# Nanobody mutations against a lamiid RNase H type-1 domain

The nanobody covers a largely helical surface of an RNase H type-1 domain-containing protein from lamiid plants. Acidic side chains lie on one helix and aromatic and basic ones on a neighbouring stretch, with a strand and loops at the edge. All structures and binding effects here are inferred by computation, not observed.

Target sequence: MPAEWELSDDLPDEDVLVIEVTLPWKMYFDGASHKEVAGAGVVVVTSEGEVLPYSFTLTQNCSNNVAEYQALILGLEIAIEAKQLPLKVYGDSQLVVNQLLGLYEVKKPELLPYHNYAKRLMGWLGDVELEHLPRKDNKQADALAKLTSTLSMINKESRIPM

Starting nanobody: QVQLVESGGGLVRTGGSLRLSCAASGSEGGIGRMKWYRQAPGLQREWIATISIFGIARYASSVEGRFTGSRENEETVYLYLNNLEPEDTAVYYCEVLSAEDRRLYWGQGTQVTVSS

Structure prediction before any mutation:
Amino acid sequence: MPAEWELSDDLPDEDVLVIEVTLPWKMYFDGASHKEVAGAGVVVVTSEGEVLPYSFTLTQNCSNNVAEYQALILGLEIAIEAKQLPLKVYGDSQLVVNQLLGLYEVKKPELLPYHNYAKRLMGWLGDVELEHLPRKDNKQADALAKLTSTLSMINKESRIPM
Amino acid sequence: QVQLVESGGGLVRTGGSLRLSCAASGSEGGIGRMKWYRQAPGLQREWIATISIFGIARYASSVEGRFTGSRENEETVYLYLNNLEPEDTAVYYCEVLSAEDRRLYWGQGTQVTVSS
């Protein structure tokens, strides 16, 4: 059978063109910086609904915006390794999200290397949507970022593997 | 194209130490996180450490406290193996994420043998 003939038979109903949607993997990220310690939280939700939390201890002299970028970059590398596509990425930093969407310029030199690397990773993935969330809707990633920051001050150990 | 060279393996006695290195060459920037794996004869390859692009190291529970990872620069990481035991005998492999090439690379491995 010609492919042309088969395609004609496979056309959906006129009222419903696309009824099957591949569920995206979801990723939530947040970075937190307090005094001597910074942390990153990443939450991955698989297409099947499994929740995979990640917590990282970052460097002490990290600004909040740098911590946010570091959390995003760590999450994007995880997604690349697992081929987690399509991917929807959520963060509560308007600055970071809007810089990556091209709505804000990156003027601070300290952010440019992180911004450029994040864009390179997003370009590799290809099928990535980035969206801002209110902080109240990003609680799990926020908690993971703050938990690592707090634990690093009290307990120098982060046990969540990558 | 990235070329990986692991080195630093060898024969050591129980309780001894080694430093492994992984060097990535042939790429102009864009080297991301680097991982260490090992494979003992007849066993599956085991993840043992990840060193992020930022130098943050994480470890499998089997080696935590004994192994320490560090990142010298974008292209080079080390793995310090301390308090080695015969069960640590394996070929140790490095895996590198290259954002520029958009692929993962593996090295040929370096043999670590721990004798009684």
């Amino acid at each position: 059978m010609p492919a042309e003939w088969e395609l004609s038979d496979d056309l959906p109903d006129e009222d419903v063109l696309v009824i099957e949607v591949t569920l995206p993997w979801k990723m939530y990220f947040d970075g937190a910086s307090h005094k001597e310690v910074a942390g990153a939280g990443v939450v991955v939700v698989t297409s099947e609904g499994e929740v995979l939390p990640y917590s990282f201890t970052l460097t002490q002299n990290c600004s909040n915006n740098v911590a946010e970028y570091q959390a995003l970059i760590l999450g994007l590398e995880i997604a690349i390794e697992a081929k987690q596509l399509p991917l929807k990425v959520y963060g509560d930093s308007q600055l970071v999200v809007n810089q990556l969407l091209g709505l804000y310029e990156v003027k601070k030199p300290e952010l440019l290397p992180y911004h450029n690397y994040a864009k390179r990773l997003m370009g590799w993935l290809g099928d990535v949507e980035l969206e801002h969330l209110p902080r109240k809707d990003n609680k799990q990633a926020d908690a993971l970022a703050k938990l690592t920051s707090t634990l690093s001050m009290i307990n120098k150990e982060s046990r969540i593997p990558m | 194209q990235v070329q990986l060279v692991e080195s630093g393996g060898g024969l050591v006695r129980t309780g001894g130490s080694l430093r492994l290195s992984c060097a990535a060459s042939g790429s102009e920037g864009g080297i991301g996180r680097m991982k260490w794996y090992r494979q003992a004869p007849g066993l599956q390859r085991e993840w043992i450490a990840t060193i992020s692009i930022f130098g943050i190291a994480r470890y499998a529970s089997s080696v935590e406290g004994r192994f320490t990872g560090s990142r010298e620069n974008e292209e080079t990481v080390y793995l310090y193996l301390n308090n080695l035991e015969p069960e640590d005998t394996a070929v140790y492999y490095c895996e590198v994420l290259s954002a520029e090439d958009r692929r993962l690379y593996w090295g040929q491995g370096t043999q670590v043998t721990v004798s009684s």

Residues are numbered sequentially along each chain, not by an antibody scheme. Every mutation is in the binder, and each design is built on and compared with the template, the best design so far.

## S52N

Ser52 in CDR2 grazes the target's Leu74. As far as predicted binding goes, S52N is detrimental. Asn52 hydrogen-bonds to the target's Glu77, but the binder shifts and its Arg33 and Leu97 stop packing against that glutamate. The new bond probably costs more in existing contacts than it returns.

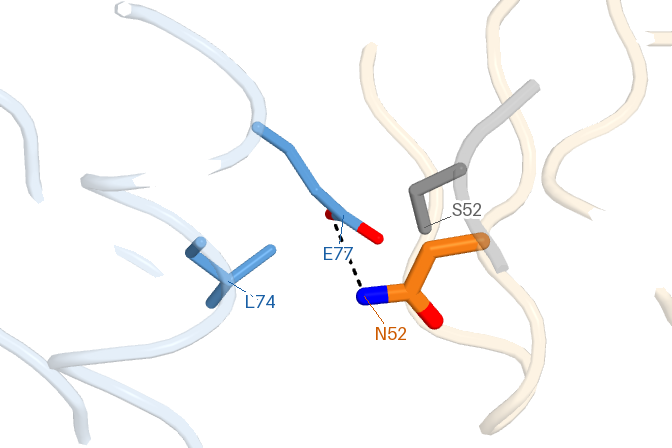
S52N near the target's Leu74 and Glu77, with the old side chain gray, the new one orange and target residues blue. These views use one predicted model apiece and draw its polar contacts as dashes; only those that persist from model to model count as bonds in the text.

## T50I

Thr50 in CDR2 has no lasting target contact. With T50I in place, the target is predicted to be engaged about as well as by the template. Ile50 rests against the target's Glu81, while the binder's Leu97 leaves Glu77 as the pose moves. Gains and losses seem to cancel, and the mutation is not kept.

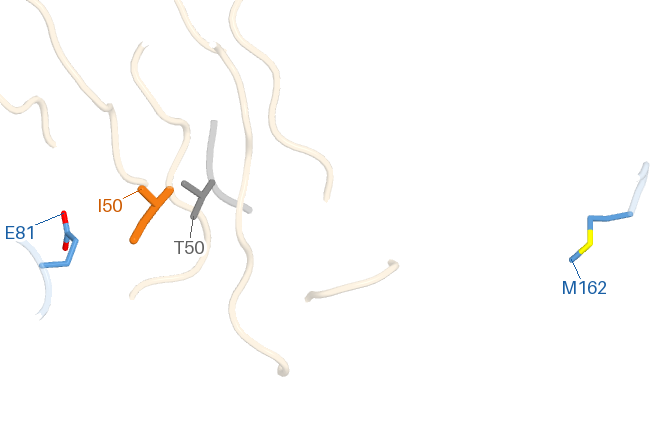
T50I with the target's Glu81 and Met162.

## L97F

Leu97 in CDR3 lies against the target's Glu77 and Trp124. Consider L97F: relative to the template, predicted affinity is sharply lowered. No reliable binding arrangement emerges, so the new contacts are unknown. A rigid ring may not fit the space that leucine fills.

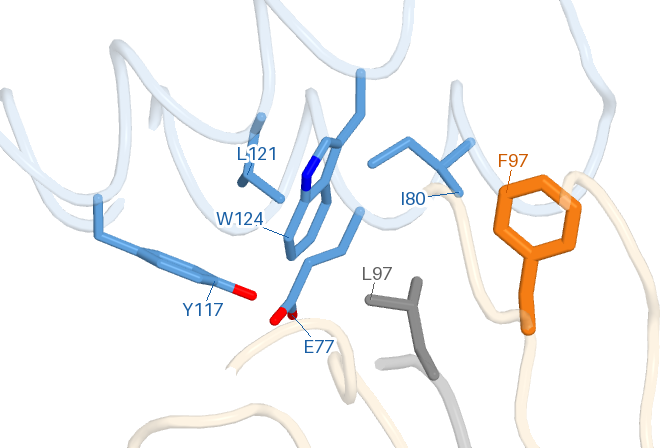
L97F among the target's Glu77, Ile80, Tyr117, Leu121 and Trp124.

## F54Y and R102K

Phe54 in CDR2 nestles among the target's Gln70, Ile73, Leu74 and Tyr114. Arg102 in CDR3 leans on the target's Trp124 and hydrogen-bonds to the backbone of Gly123. When it comes to F54Y with R102K, modelled binding gets much worse. The binder cannot be placed with confidence. Tyrosine adds a hydroxyl at a mostly nonpolar site and lysine lacks arginine's flat end group, so either could be responsible.

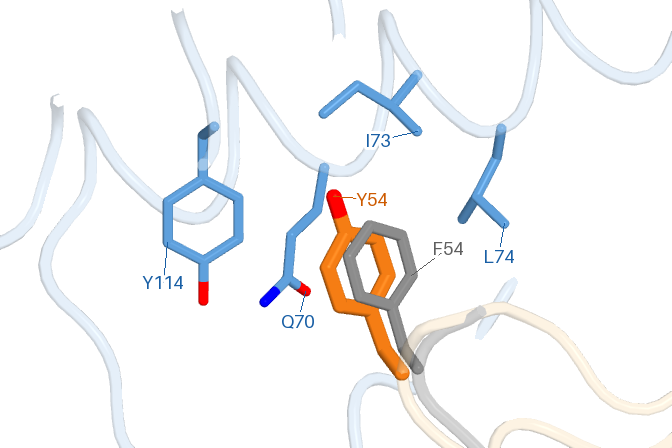
F54Y with the target's Gln70, Ile73, Leu74 and Tyr114.

## S98M

Ser98 in CDR3 only brushes the target's Trp124. For computed binding, S98M is detrimental. Met98 finds no steady partner, and its neighbours Leu97 and Ala99 lose their packing on the target's Glu77 and Tyr117, respectively. The longer side chain may disturb how the loop sits.

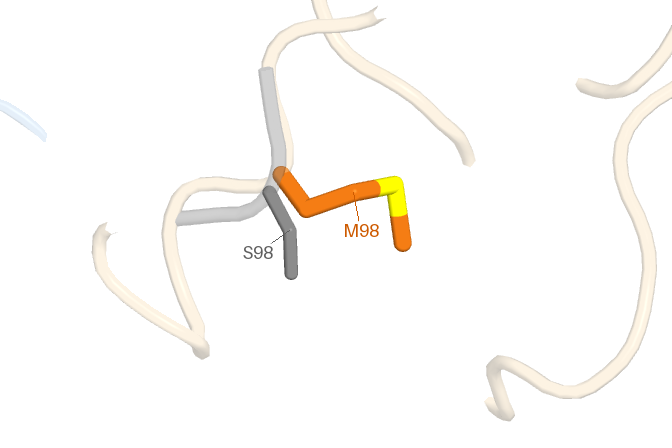
S98M, with no target residue near enough to be drawn.

## G32S and K35D

In CDR1, Gly32 lightly touches the target's Glu77 and Tyr117, and Lys35 forms a salt bridge with its Glu81. With G32S and K35D in place, the target is expected to be engaged less well than by the template. Ser32 hydrogen-bonds to both of those nearby residues, but Asp35 contacts nothing steadily and the pose changes. Reversing the charge that faces Glu81 is a plausible cause, though the pair is not separated.

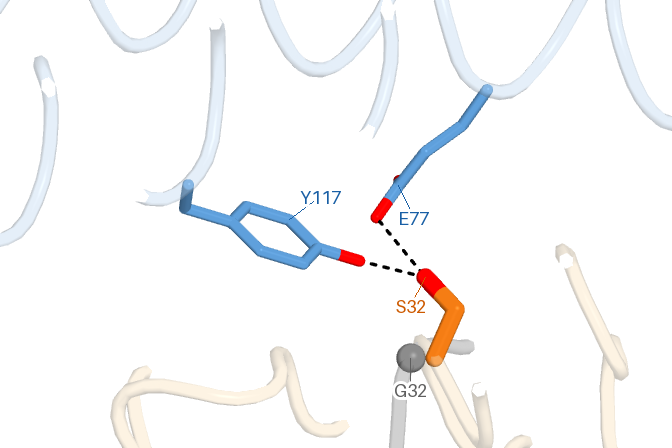
G32S with the target's Glu77 and Tyr117.

## K35R and L97F

The binder's Lys35 pairs with the target's Glu81, and its Leu97 meets Glu77 and Trp124. Taking K35R and L97F together, predicted affinity falls far below the template's. No dependable pose is found. L97F does this alone, so the design says little about arginine at position 35.

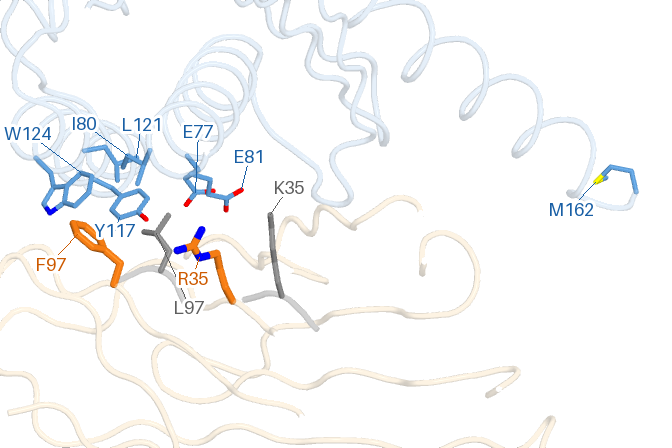
K35R and L97F with target residues including Glu77, Glu81 and Trp124.

## R102Y

The binder's Arg102 contacts the target's Trp124 and the Gly123 backbone. With R102Y, modelled binding gets much worse. The complex is too uncertain for contacts to be read. Tyrosine could in principle stack on tryptophan, but its bulky ring may be hard to accommodate here.

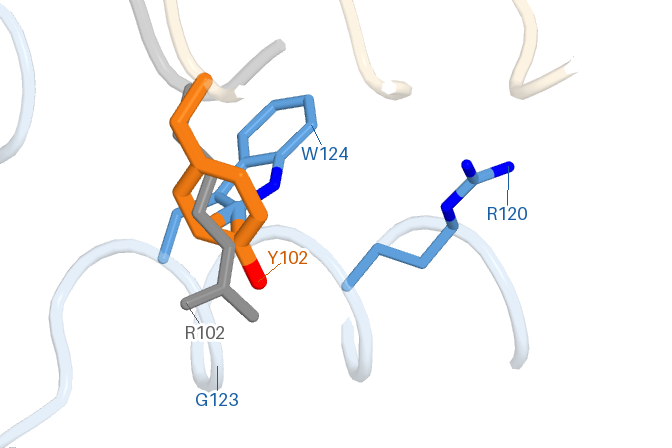
R102Y with the target's Arg120, Gly123 and Trp124.

## S98D

The binder's Ser98 sits at the fringe of the target's Trp124. As far as predicted binding goes, S98D is strongly detrimental. Asp98 makes no stable contact, and the flanking binder residues lose the same packing as with methionine. An indirect effect on CDR3 seems likely, though the contacts do not explain the larger penalty.

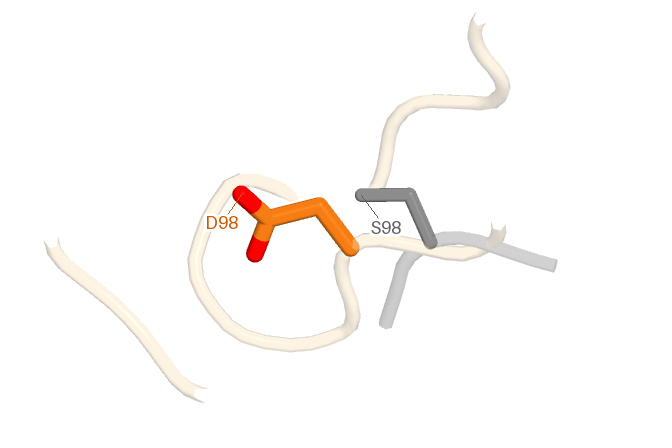
S98D, with no target residue within drawing range.

## R33I and E100A

Arg33 in CDR1 packs against the target's Glu77 and Glu81 and forms a salt bridge with the latter. Glu100 in CDR3 skims the target's Arg120. With R33I and E100A in place, the modelled binder engages the target less well than the template does. Ile33 retains only the Glu77 packing, and Ala100 still skims Arg120. In the shifted pose, the binder's Arg58 pairs with Glu81 while Lys35 lets go. Losing both original salt bridges may be the cost, but neither mutation is isolated.

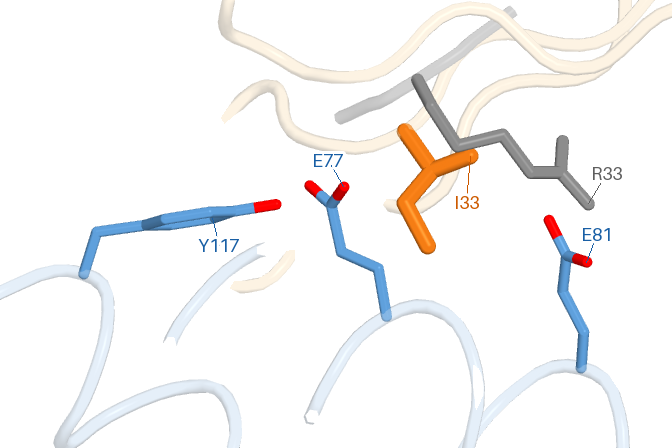
R33I with the target's Glu77, Glu81 and Tyr117.

## L97I

The binder's Leu97 spans the target's Glu77 and Trp124. Consider L97I: predicted affinity drops steeply, and no trustworthy pose remains. Isoleucine matches leucine in size but branches nearer the backbone. Together with L97F, this suggests that the position depends on shape as well as hydrophobicity.

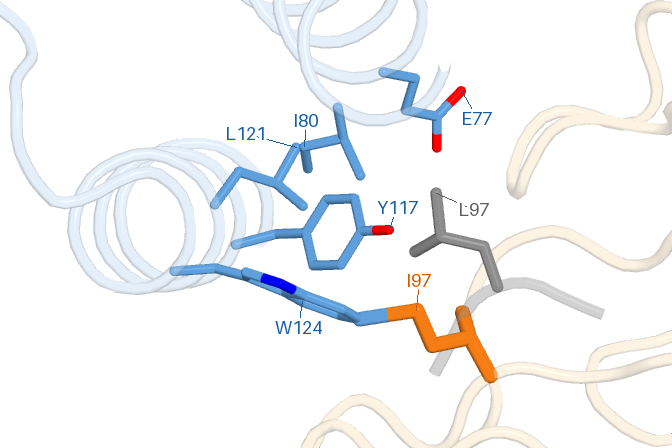
L97I among the target's Glu77, Ile80, Tyr117, Leu121 and Trp124.

## R58N and A99V

Arg58 in CDR2 lies on the target's Phe56 and Met162 and hydrogen-bonds to its Ile160 backbone. Ala99 in CDR3 touches the target's Tyr117 and Arg120. When it comes to R58N with A99V, predicted binding gets better, and this design becomes the template.

Asn58 only grazes the target's Phe56 and Thr57, while Val99 keeps alanine's partners and adds Trp124. The binder resettles, its Ile56 reaching the target's Thr59 and its Phe54 leaving Gln70 and Leu74. Valine may fill the aromatic patch more fully, or the shorter asparagine may permit a better seating; the credit cannot be divided.

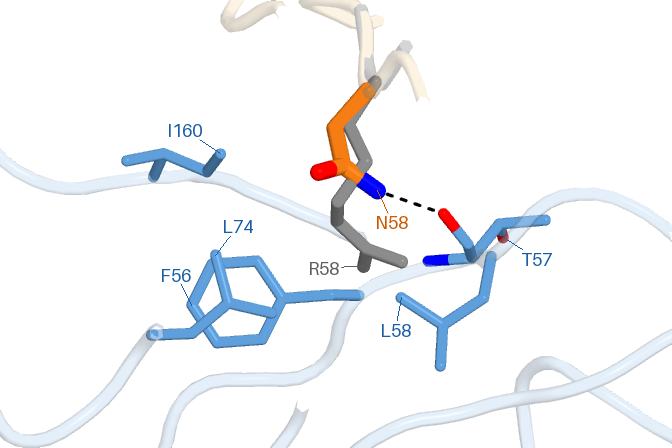
R58N near the target's Phe56, Thr57, Leu58 and Ile160, with the old binder laid onto the new pose.

## R33G and A57T

The binder's Arg33 packs on the target's Glu77 and pairs with Glu81, while Ala57 in CDR2 has slight contact with the target's Thr59. For computed binding, R33G with A57T is detrimental. Gly33 merely brushes Glu77 and Tyr117, Thr57 of the binder has no steady partner, and its Val99 slips off Trp124. The missing salt bridge is a likely contributor, though A57T may share the blame.

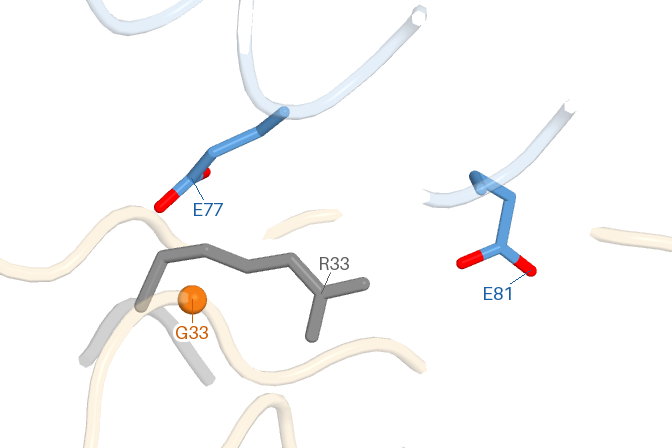
R33G with the target's Glu77 and Glu81.

## T50P and R102T

The binder's Thr50 has no regular target contact, whereas Arg102 holds the target's Gly123 and Trp124. With T50P and R102T in place, predicted engagement is far poorer than the template's. No credible pose results. Proline could distort the binder's backbone, or threonine could be a poor match for Trp124.

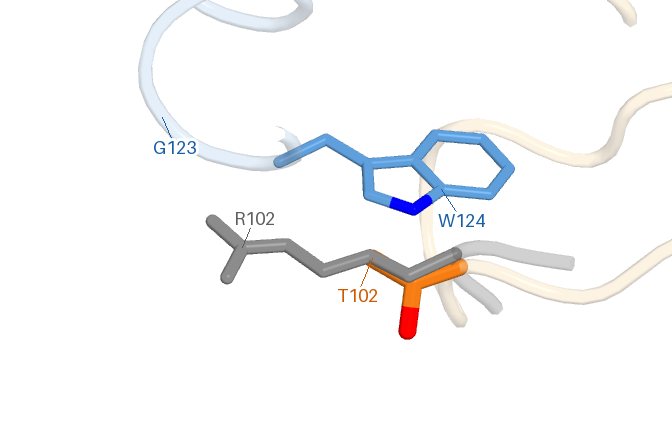
R102T with the target's Gly123 and Trp124.

## R102N

The binder's Arg102 packs on the target's Trp124 and bonds to the Gly123 backbone. Consider R102N: expected affinity is neither appreciably raised nor lowered, so the template stays. Asn102 keeps the packing without the hydrogen bond. At the target's Arg120, a backbone hydrogen bond from the binder's Val99 appears as a salt bridge from Glu100 disappears. Neither the charge at 102 nor the Gly123 bond seems essential.

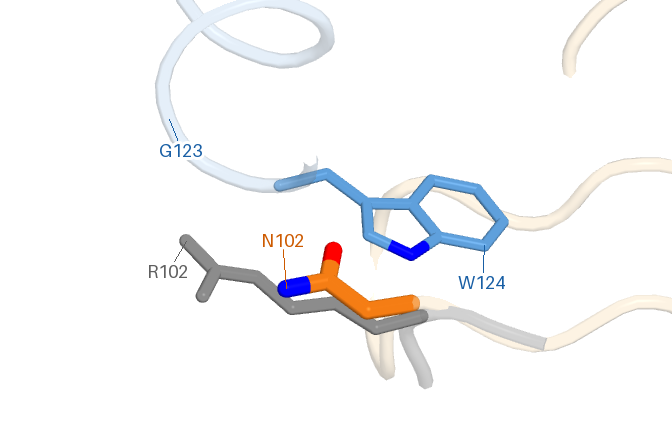
R102N with the target's Gly123 and Trp124.

## S98F

The binder's Ser98 makes glancing contact with the target's Trp124. With S98F, modelled binding gets much worse. Phe98 gains no steady contact, the pose moves, and the binder's Ile56 leaves the target's Thr59. Three chemically different replacements, all larger than serine, are unfavorable, which hints that the loop needs a small residue here.

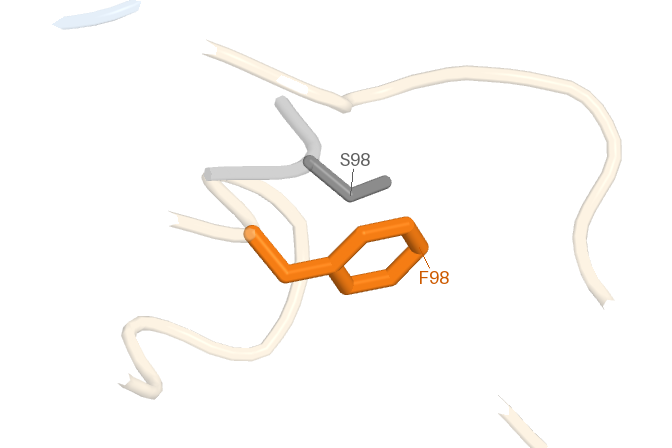
S98F, with no target residue close enough to appear.

## I31D

Ile31 in CDR1 has no persistent target contact. As far as predicted binding goes, I31D is beneficial, and it joins the template. Asp31 forms a salt bridge with the target's Arg120, although the binder's Val99 comes off Trp124 as the pose adjusts. The gain probably comes from turning an idle nonpolar side chain into a complementary charge.

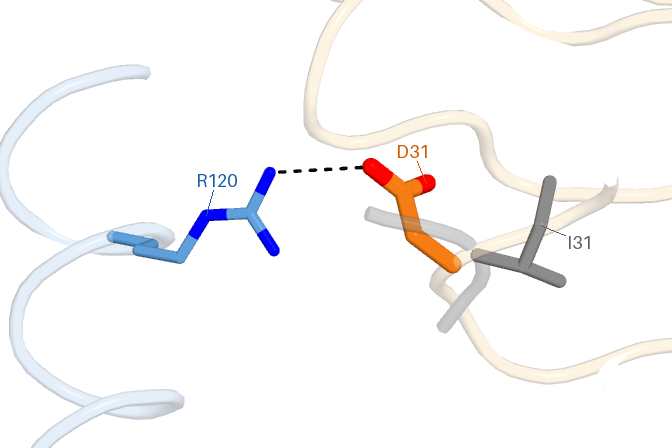
I31D with the target's Arg120.

## R33I and R102Q

The binder's Arg33 contacts the target's Glu77 and Glu81, and its Arg102 contacts Gly123 and Trp124. With R33I and R102Q in place, the target is predicted to be engaged far less well than by the template. Ile33 and Gln102 keep their packing on Glu77 and Trp124, but the salt bridge and backbone hydrogen bond are gone. Since R102N tolerates losing that hydrogen bond, suspicion falls on position 33, without clearing glutamine.

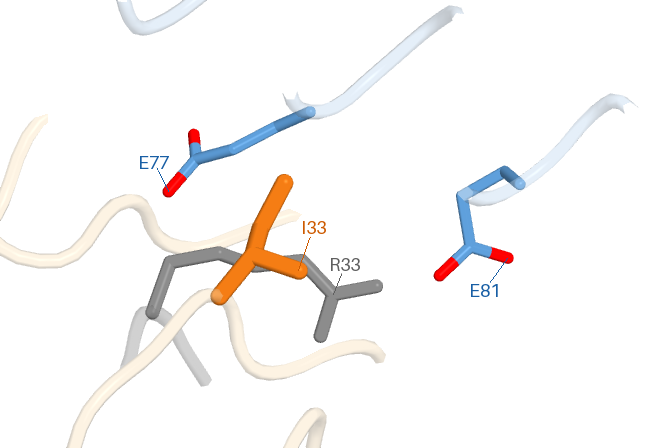
R33I beside the target's Glu77 and Glu81.

## The resulting nanobody

The best design carries I31D, R58N and A99V. It is predicted to bind far better than the starting nanobody, with a confidently modelled interface.

Final sequence: QVQLVESGGGLVRTGGSLRLSCAASGSEGGDGRMKWYRQAPGLQREWIATISIFGIANYASSVEGRFTGSRENEETVYLYLNNLEPEDTAVYYCEVLSVEDRRLYWGQGTQVTVSS

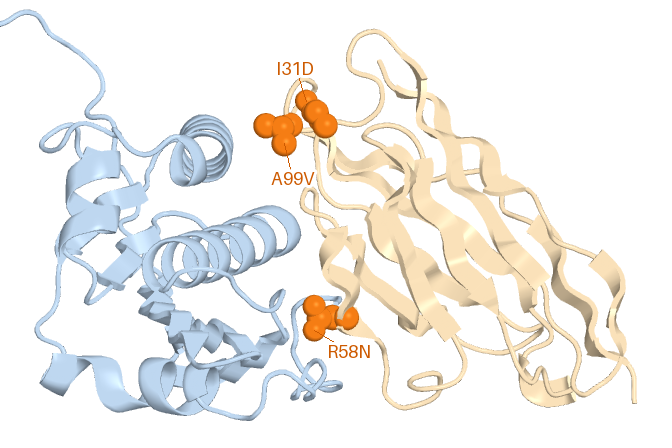
The final complex, with the target pale blue, the binder pale orange and side chains that differ from the start as orange spheres.

## What the target wants from a binder

The predictions favor complementary charges around a closely fitted nonpolar core. Basic residues at binder positions 33 and 35 meet the target's Glu81, and acidic ones at 31 and 100 meet its Arg120. Of these, only Asp31 is supported by a single mutation.

In the core, the binder's Leu97 fits against the target's Glu77 and Trp124, and Val99 against Tyr117, Arg120 and Leu121. The binder's Phe54 covers the target's Ile73, Pro113, Tyr114 and Tyr117, flanked by Ile53 on Tyr117 and Ile56 on Leu58. At the edges, the binder's Asn58 hydrogen-bonds to the target's Thr57 backbone, and either arginine or asparagine at 102 serves against Trp124.

The predictions argue against phenylalanine or isoleucine at binder position 97, larger residues at 98, tyrosine at 102 and asparagine at 52. Removing the positive charge at 33 or 35 also looks unfavorable, though that evidence comes only from paired mutations.